# Side-chain swaps in a minibinder against a Bacteroidota four helix bundle protein

The binder covers a mostly helical face of a four helix bundle protein from Bacteroidota, where exposed tyrosines and leucines lie among charged and polar side chains. It is a 73-residue minibinder that meets this surface with two helices and the loop between them.

Target sequence: MEYIELEVWKESRIWVNNLYEITKKFPKDELYRLTSQMRRSAVSIPSNIAEGCGRRTSADTIQFLHVSRGSLYELETQLYLALDQNYVETEKHQILLSQILKCKKLLNGFINYYKIDKL

Starting binder sequence: MSEEDIERVKELEKELAESKKYLQSSKEQYERVLAKRKDNEGTKKLLKAINESIELYGEDIKNLEEYIKKIKQ

Backbone model:
């Protein structure tokens, strides 16, 4: 499948794995709050990239990629919330943020490819 | 402008507002980290990563503003 070879999909999948490892260490009372919300946001990113790649039109593809991008923004916010609660150390947080930045750049490039071709 | 151009501008303006929101949030997070975290290598790397996010949103904003201007001309 074409999406399997996309750098943006590969990076987002790595991010999901790292996110699950980090959130295992969160307090148990967050399991159905911050932990579940972060994991849902993280999984949504590669899922919607893959769904977008299965669509026939650029417009349909772009809509799914926008969902992925929104999930990236949500996840970035949730990471700052976790930092505020001291659930994540600053060194680990910067690693995760750098990975999110890489995913954002790749996703923006992918989205812009579809948008620019319509102009 | 065509109806398609009007709809495209509305979508681009929504993205612009989103990028501005996250730019401001990133700036606030930078100040929060600077004020509340110990000045060590982990914090310095985090501040650098936040600055890179600020730059990314700034570039997105500039590009979106240029696109909107082109469509409206």

Nothing here is measured in an experiment: structures and binding outcomes are both computed predictions. Each candidate is compared with the reference, the best design so far, beginning with the starting binder.

## Candidate 1: Arg37 to Ser

Arg37, in the binder's loop, rests against target Leu83 and Thr90 and hydrogen-bonds to Asn86 and the Leu83 backbone. Under the swap to Ser, the interface is predicted to become weaker. No reliable bound arrangement emerges. Serine is probably too short to reach arginine's partners, and the reference stands.

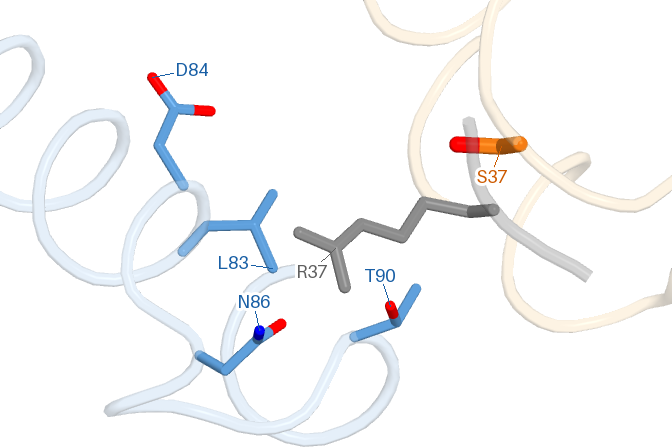
Arg37 to Ser, with the old side chain gray, the new one orange, and target Leu83, Asp84, Asn86 and Thr90 blue. The close-ups each come from a single predicted structure, whose polar contacts are dashed; the text counts only contacts that most of the models share.

## Candidate 2: Gln29 to Leu

Gln29, on binder helix 1, lies against target Tyr80. The Leu variant is predicted to perform far worse than the reference and is dropped. Its placement is uncertain, though leucine's branched end may fit poorly beside the ring.

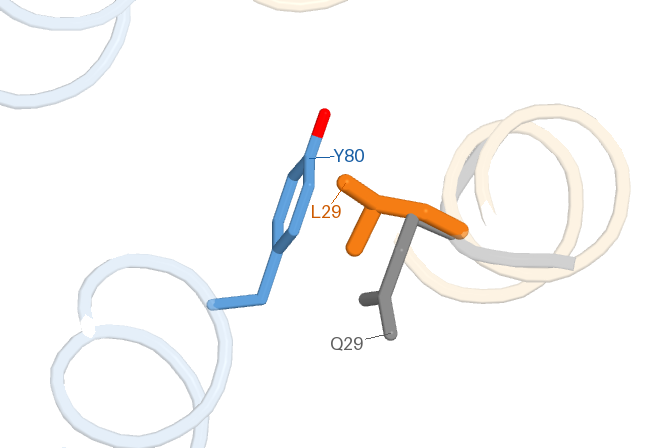
Gln29 to Leu beside target Tyr80, with the variant laid onto the earlier design's pose.

## Candidate 3: Arg37 to Gly

This swap removes the binder loop side chain that reaches target Leu83, Asn86 and Thr90. Predicted binding drops, so Arg37 stays. The complex cannot be modelled with confidence; glycine presumably forfeits the hydrogen bonds and may also loosen the loop.

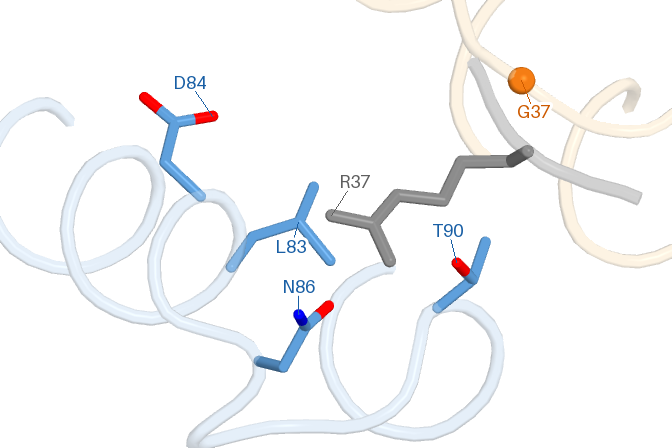
Arg37 to Gly near target Leu83, Asp84, Asn86 and Thr90.

## Candidate 4: Tyr22 to Ile

Tyr22, on binder helix 1, leans on target Tyr73. The computed effect of Ile is strongly detrimental, and the swap is set aside. There is no dependable structure to inspect, but a shorter, branched side chain probably cannot replace the broad contact between aromatic residues.

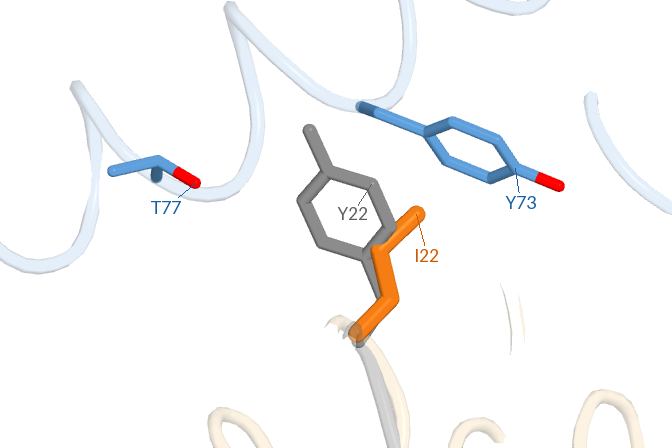
Tyr22 to Ile near target Tyr73 and Thr77, overlaid on the earlier design's pose.

## Candidate 5: Tyr57 to Trp

Tyr57, on binder helix 2, touches target Tyr73 and hydrogen-bonds to Glu76 and Lys104. With Trp, the interface is expected to weaken, so Tyr57 remains. How this variant docks is unresolved. Tryptophan is bulkier and lacks the hydroxyl that likely suits the charged pair.

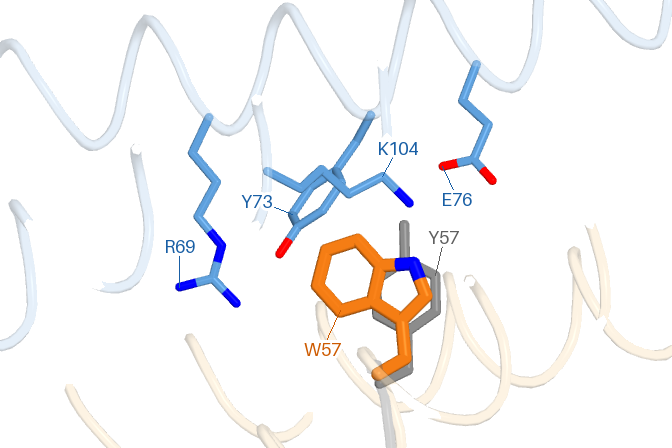
Tyr57 to Trp among target Arg69, Tyr73, Glu76 and Lys104, overlaid on the earlier design's pose.

## Candidate 6: Arg37 to Leu

Binder Arg37 combines packing with hydrogen bonds around target Leu83 and Asn86. The Leu variant performs far worse than the reference in prediction, yields no trustworthy pose and is discarded. Taken with Ser and Gly, this suggests that the site needs arginine's reach and polar tip.

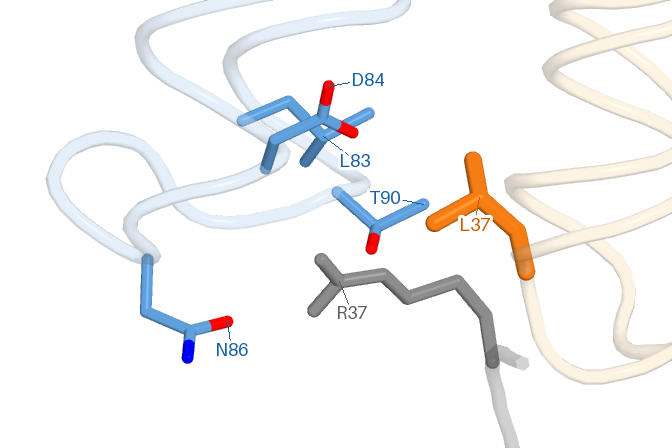
Arg37 to Leu near target Leu83, Asp84, Asn86 and Thr90.

## Candidate 7: Ser53 to Leu

Ser53, on binder helix 2, hydrogen-bonds to target Glu76 and Lys104 and touches Leu101. Given Leu, modelled binding drops sharply, and Ser53 is retained. The new contacts are unknown, but leucine probably crowds a tight spot while leaving charged groups without a partner.

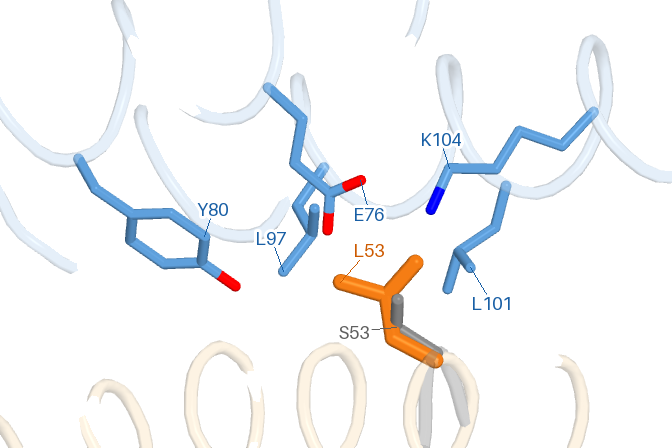
Ser53 to Leu among target Glu76, Tyr80, Leu97, Leu101 and Lys104, overlaid on the earlier design's pose.

## Candidate 8: Ser19 to Val

Ser19, on binder helix 1, only grazes target Tyr73. The predicted effect of Val is favorable, and this candidate becomes the reference.

Val19 settles against Tyr73, which may help, but contacts also shift elsewhere. Binder Arg8 leaves target Leu119 for Ala59 and a salt bridge with Asp60. Binder Glu15 gains packing with target His66 and loses its salt bridge to Lys115, while binder Ser53 loses its bond to target Lys104. The gain may reflect this wider adjustment more than a preference for valine.

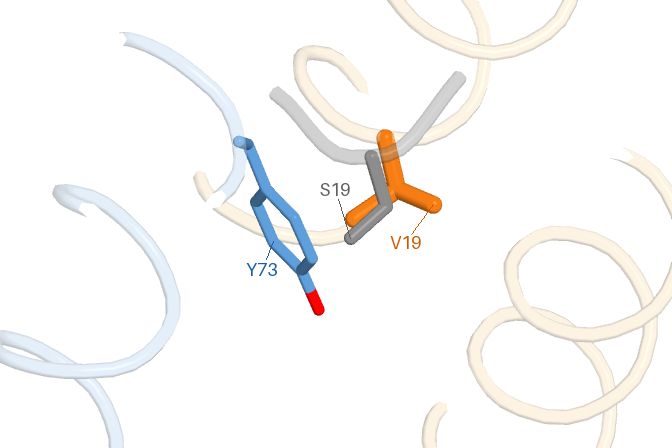
Ser19 to Val beside target Tyr73, with the old binder laid onto the new pose.

## Candidate 9: Leu56 to Phe

Leu56, on binder helix 2, sits against target Lys104 and Lys105. Under the swap to Phe, the modelled interface becomes stronger, and Phe56 is carried forward.

The ring keeps both lysines and also reaches target Tyr73, Leu101 and Asn108, so it likely fills this patch better. Elsewhere, binder Ser26 and Arg37 gain hydrogen bonds to target Tyr80 and Thr90, respectively. Binder Arg8 gives up its new contacts, and Glu15 loses a hydrogen bond to target His66.

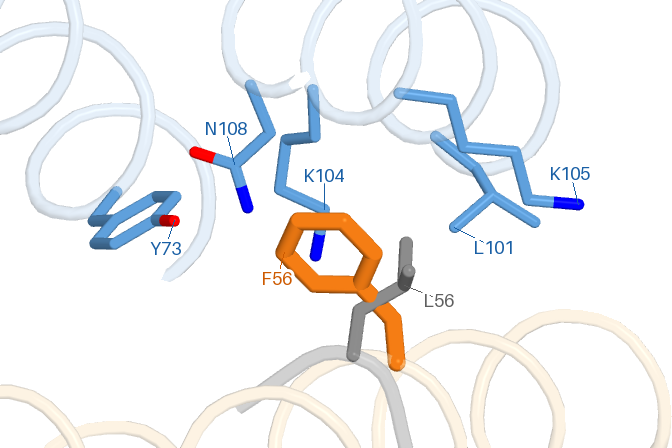
Leu56 to Phe among target Tyr73, Leu101, Lys104, Lys105 and Asn108.

## Candidate 10: Gln29 to Ala

In the current reference, binder Gln29 touches target Tyr80 and hydrogen-bonds to Asp84. The Ala variant is predicted to outperform the reference and takes its place.

Alanine loses the hydrogen bond but still meets Tyr80. Binder Ser25 now bonds to target Thr77, and binder Ile50 contacts Tyr80. A small side chain may let both helices seat more closely around that ring.

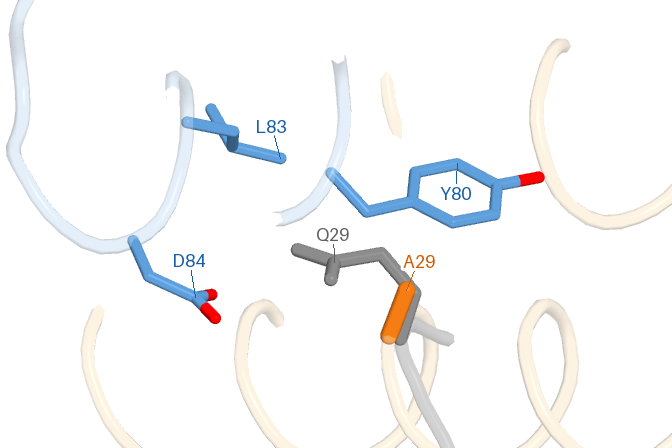
Gln29 to Ala near target Tyr80, Leu83 and Asp84.

## Candidate 11: Phe56 to Tyr

Binder Phe56 lies among target Tyr73, Leu101, Lys104, Lys105 and Asn108. Given Tyr, predicted binding stays about level, and the reference keeps Phe. Tyrosine preserves the packing and adds hydrogen bonds to Tyr73 and Asn108, while binder Tyr57 loses packing against Lys104. The new bonds may only repay the cost of taking the hydroxyl out of water.

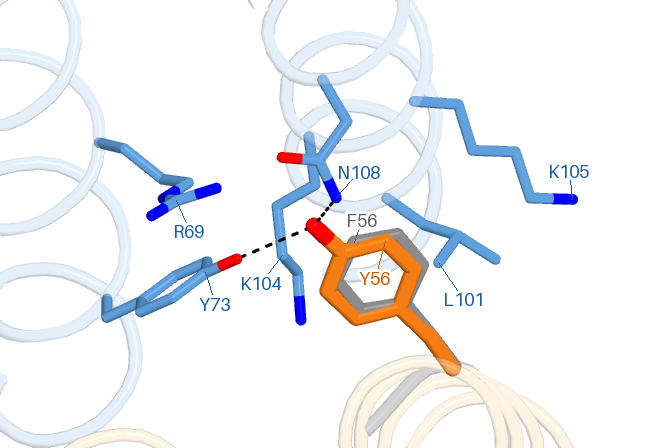
Phe56 to Tyr among target Arg69, Tyr73, Leu101, Lys104, Lys105 and Asn108.

## Candidate 12: Ala29 to Tyr

Binder Ala29 offers a methyl group to target Tyr80. The computed effect of Tyr is strongly detrimental, so Ala stays. The new ring still touches Tyr80, but binder Ser25 loses its bond to target Thr77, and binder Ser26 and Tyr57 lose packing with target Tyr80 and Glu76, respectively. As with Leu, bulk here plausibly holds the helix away.

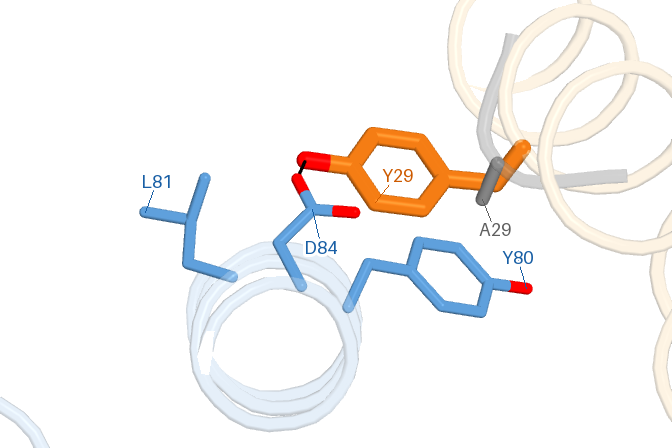
Ala29 to Tyr near target Tyr80, Leu81 and Asp84.

## Candidate 13: Ser26 to Val

Ser26, on binder helix 1, both touches and hydrogen-bonds to target Tyr80. With Val, the interface is predicted to weaken, and the swap is not kept. Valine retains the packing without the bond, and binder Tyr57 loses contacts with target Glu76 and Lys104. Serine's hydroxyl and small size may both matter.

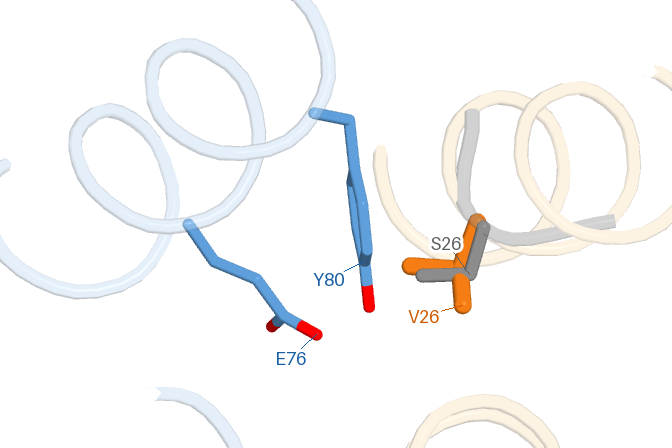
Ser26 to Val near target Glu76 and Tyr80.

## Candidate 14: Glu52 to Arg

Glu52, on binder helix 2, rests on target Leu101. The Arg variant is predicted to perform far worse than the reference, which stands. Arginine still touches Leu101, so the contacts do not explain the loss. Repulsion from target Lys104 and Lys105 is one possibility.

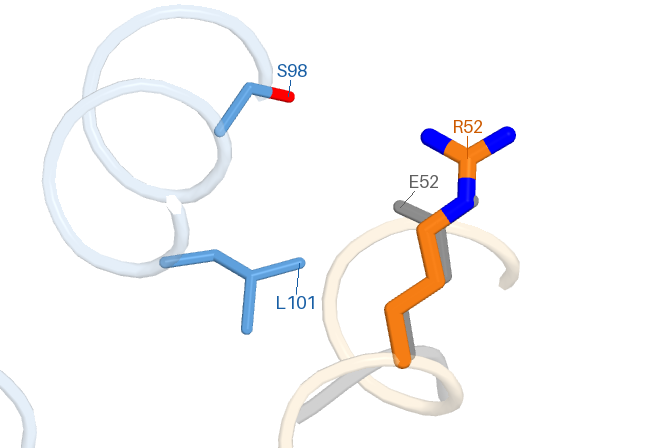
Glu52 to Arg near target Ser98 and Leu101.

## Candidate 15: Asp60 to Ser

Asp60, on binder helix 2, makes only glancing contact with target Tyr73 and Asn108 in this reference. With Ser, computed binding is roughly unchanged, and Asp remains. Serine just brushes Asn108, suggesting that this position contributes little.

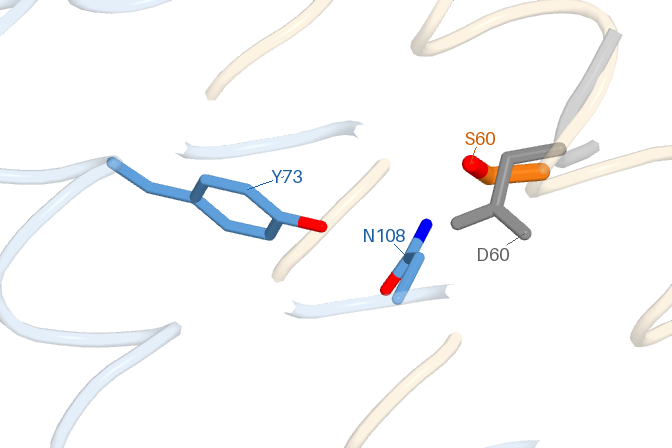
Binder Asp60 to Ser near target Tyr73 and Asn108.

## Candidate 16: Val19 to Ser

Binder Val19 now has no persistent target contact, and this swap restores the starting residue. The predicted effect is favorable, making this candidate the reference.

Ser19 only skims target Tyr73. However, binder Glu18 gains a salt bridge with target Arg69 and packing with Tyr73, and binder Glu15 packs against target His66. Binder Tyr57 loses packing with target Glu76. Because Val is favored earlier and Ser here, the preference probably depends on the surrounding design, which now includes Phe56 and Ala29.

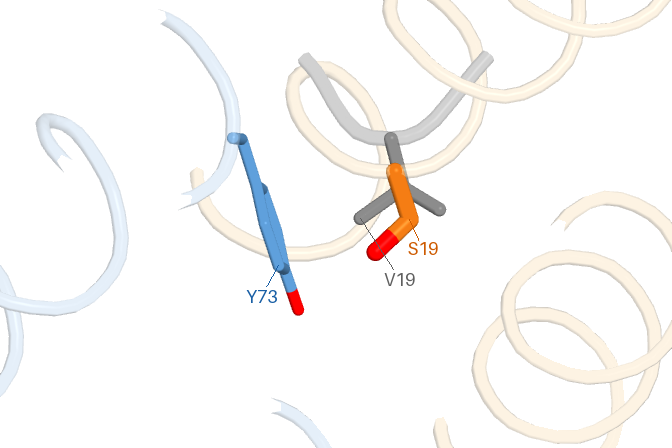
Val19 to Ser beside target Tyr73.

## The resulting design and the target's preferences

Candidate 16 is the best design overall. It differs from the start only by Gln29 to Ala and Leu56 to Phe, yet its predicted binding is far better, and its interface is modelled with confidence.

Final binder sequence: MSEEDIERVKELEKELAESKKYLQSSKEAYERVLAKRKDNEGTKKLLKAINESIEFYGEDIKNLEEYIKKIKQ

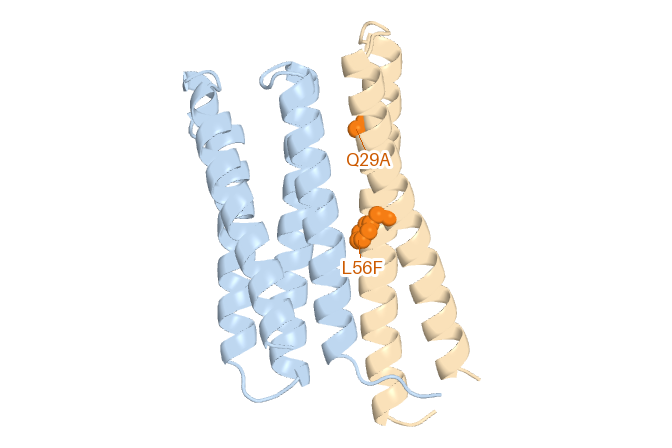
The whole final complex, with the target pale blue, the binder pale orange and the side chains that differ from the start as orange spheres.

Around target Tyr73, the predictions favor aromatic binder residues: Tyr22, Phe or Tyr at 56, and Tyr57. Beside target Tyr80 they favor small ones, Ala29 and a hydrogen-bonding Ser26. The target's Glu76 and Lys104 appear best served by the hydroxyls of binder Ser53 and Tyr57, and its Leu83 and Asn86 edge by the long, polar binder Arg37. Binder Glu15, Glu18 and Arg32 add modelled salt bridges, and Leu46 adds packing, though no swap tests them.

The predictions disfavor Leu or Tyr at binder position 29, hydrophobic replacements for Ser26 or Ser53, Ile at 22, Trp at 57, shorter uncharged residues at 37, and charge reversal at Glu52. Position 60 tolerates Ser, while position 19 is worth rechecking whenever the rest of the interface changes.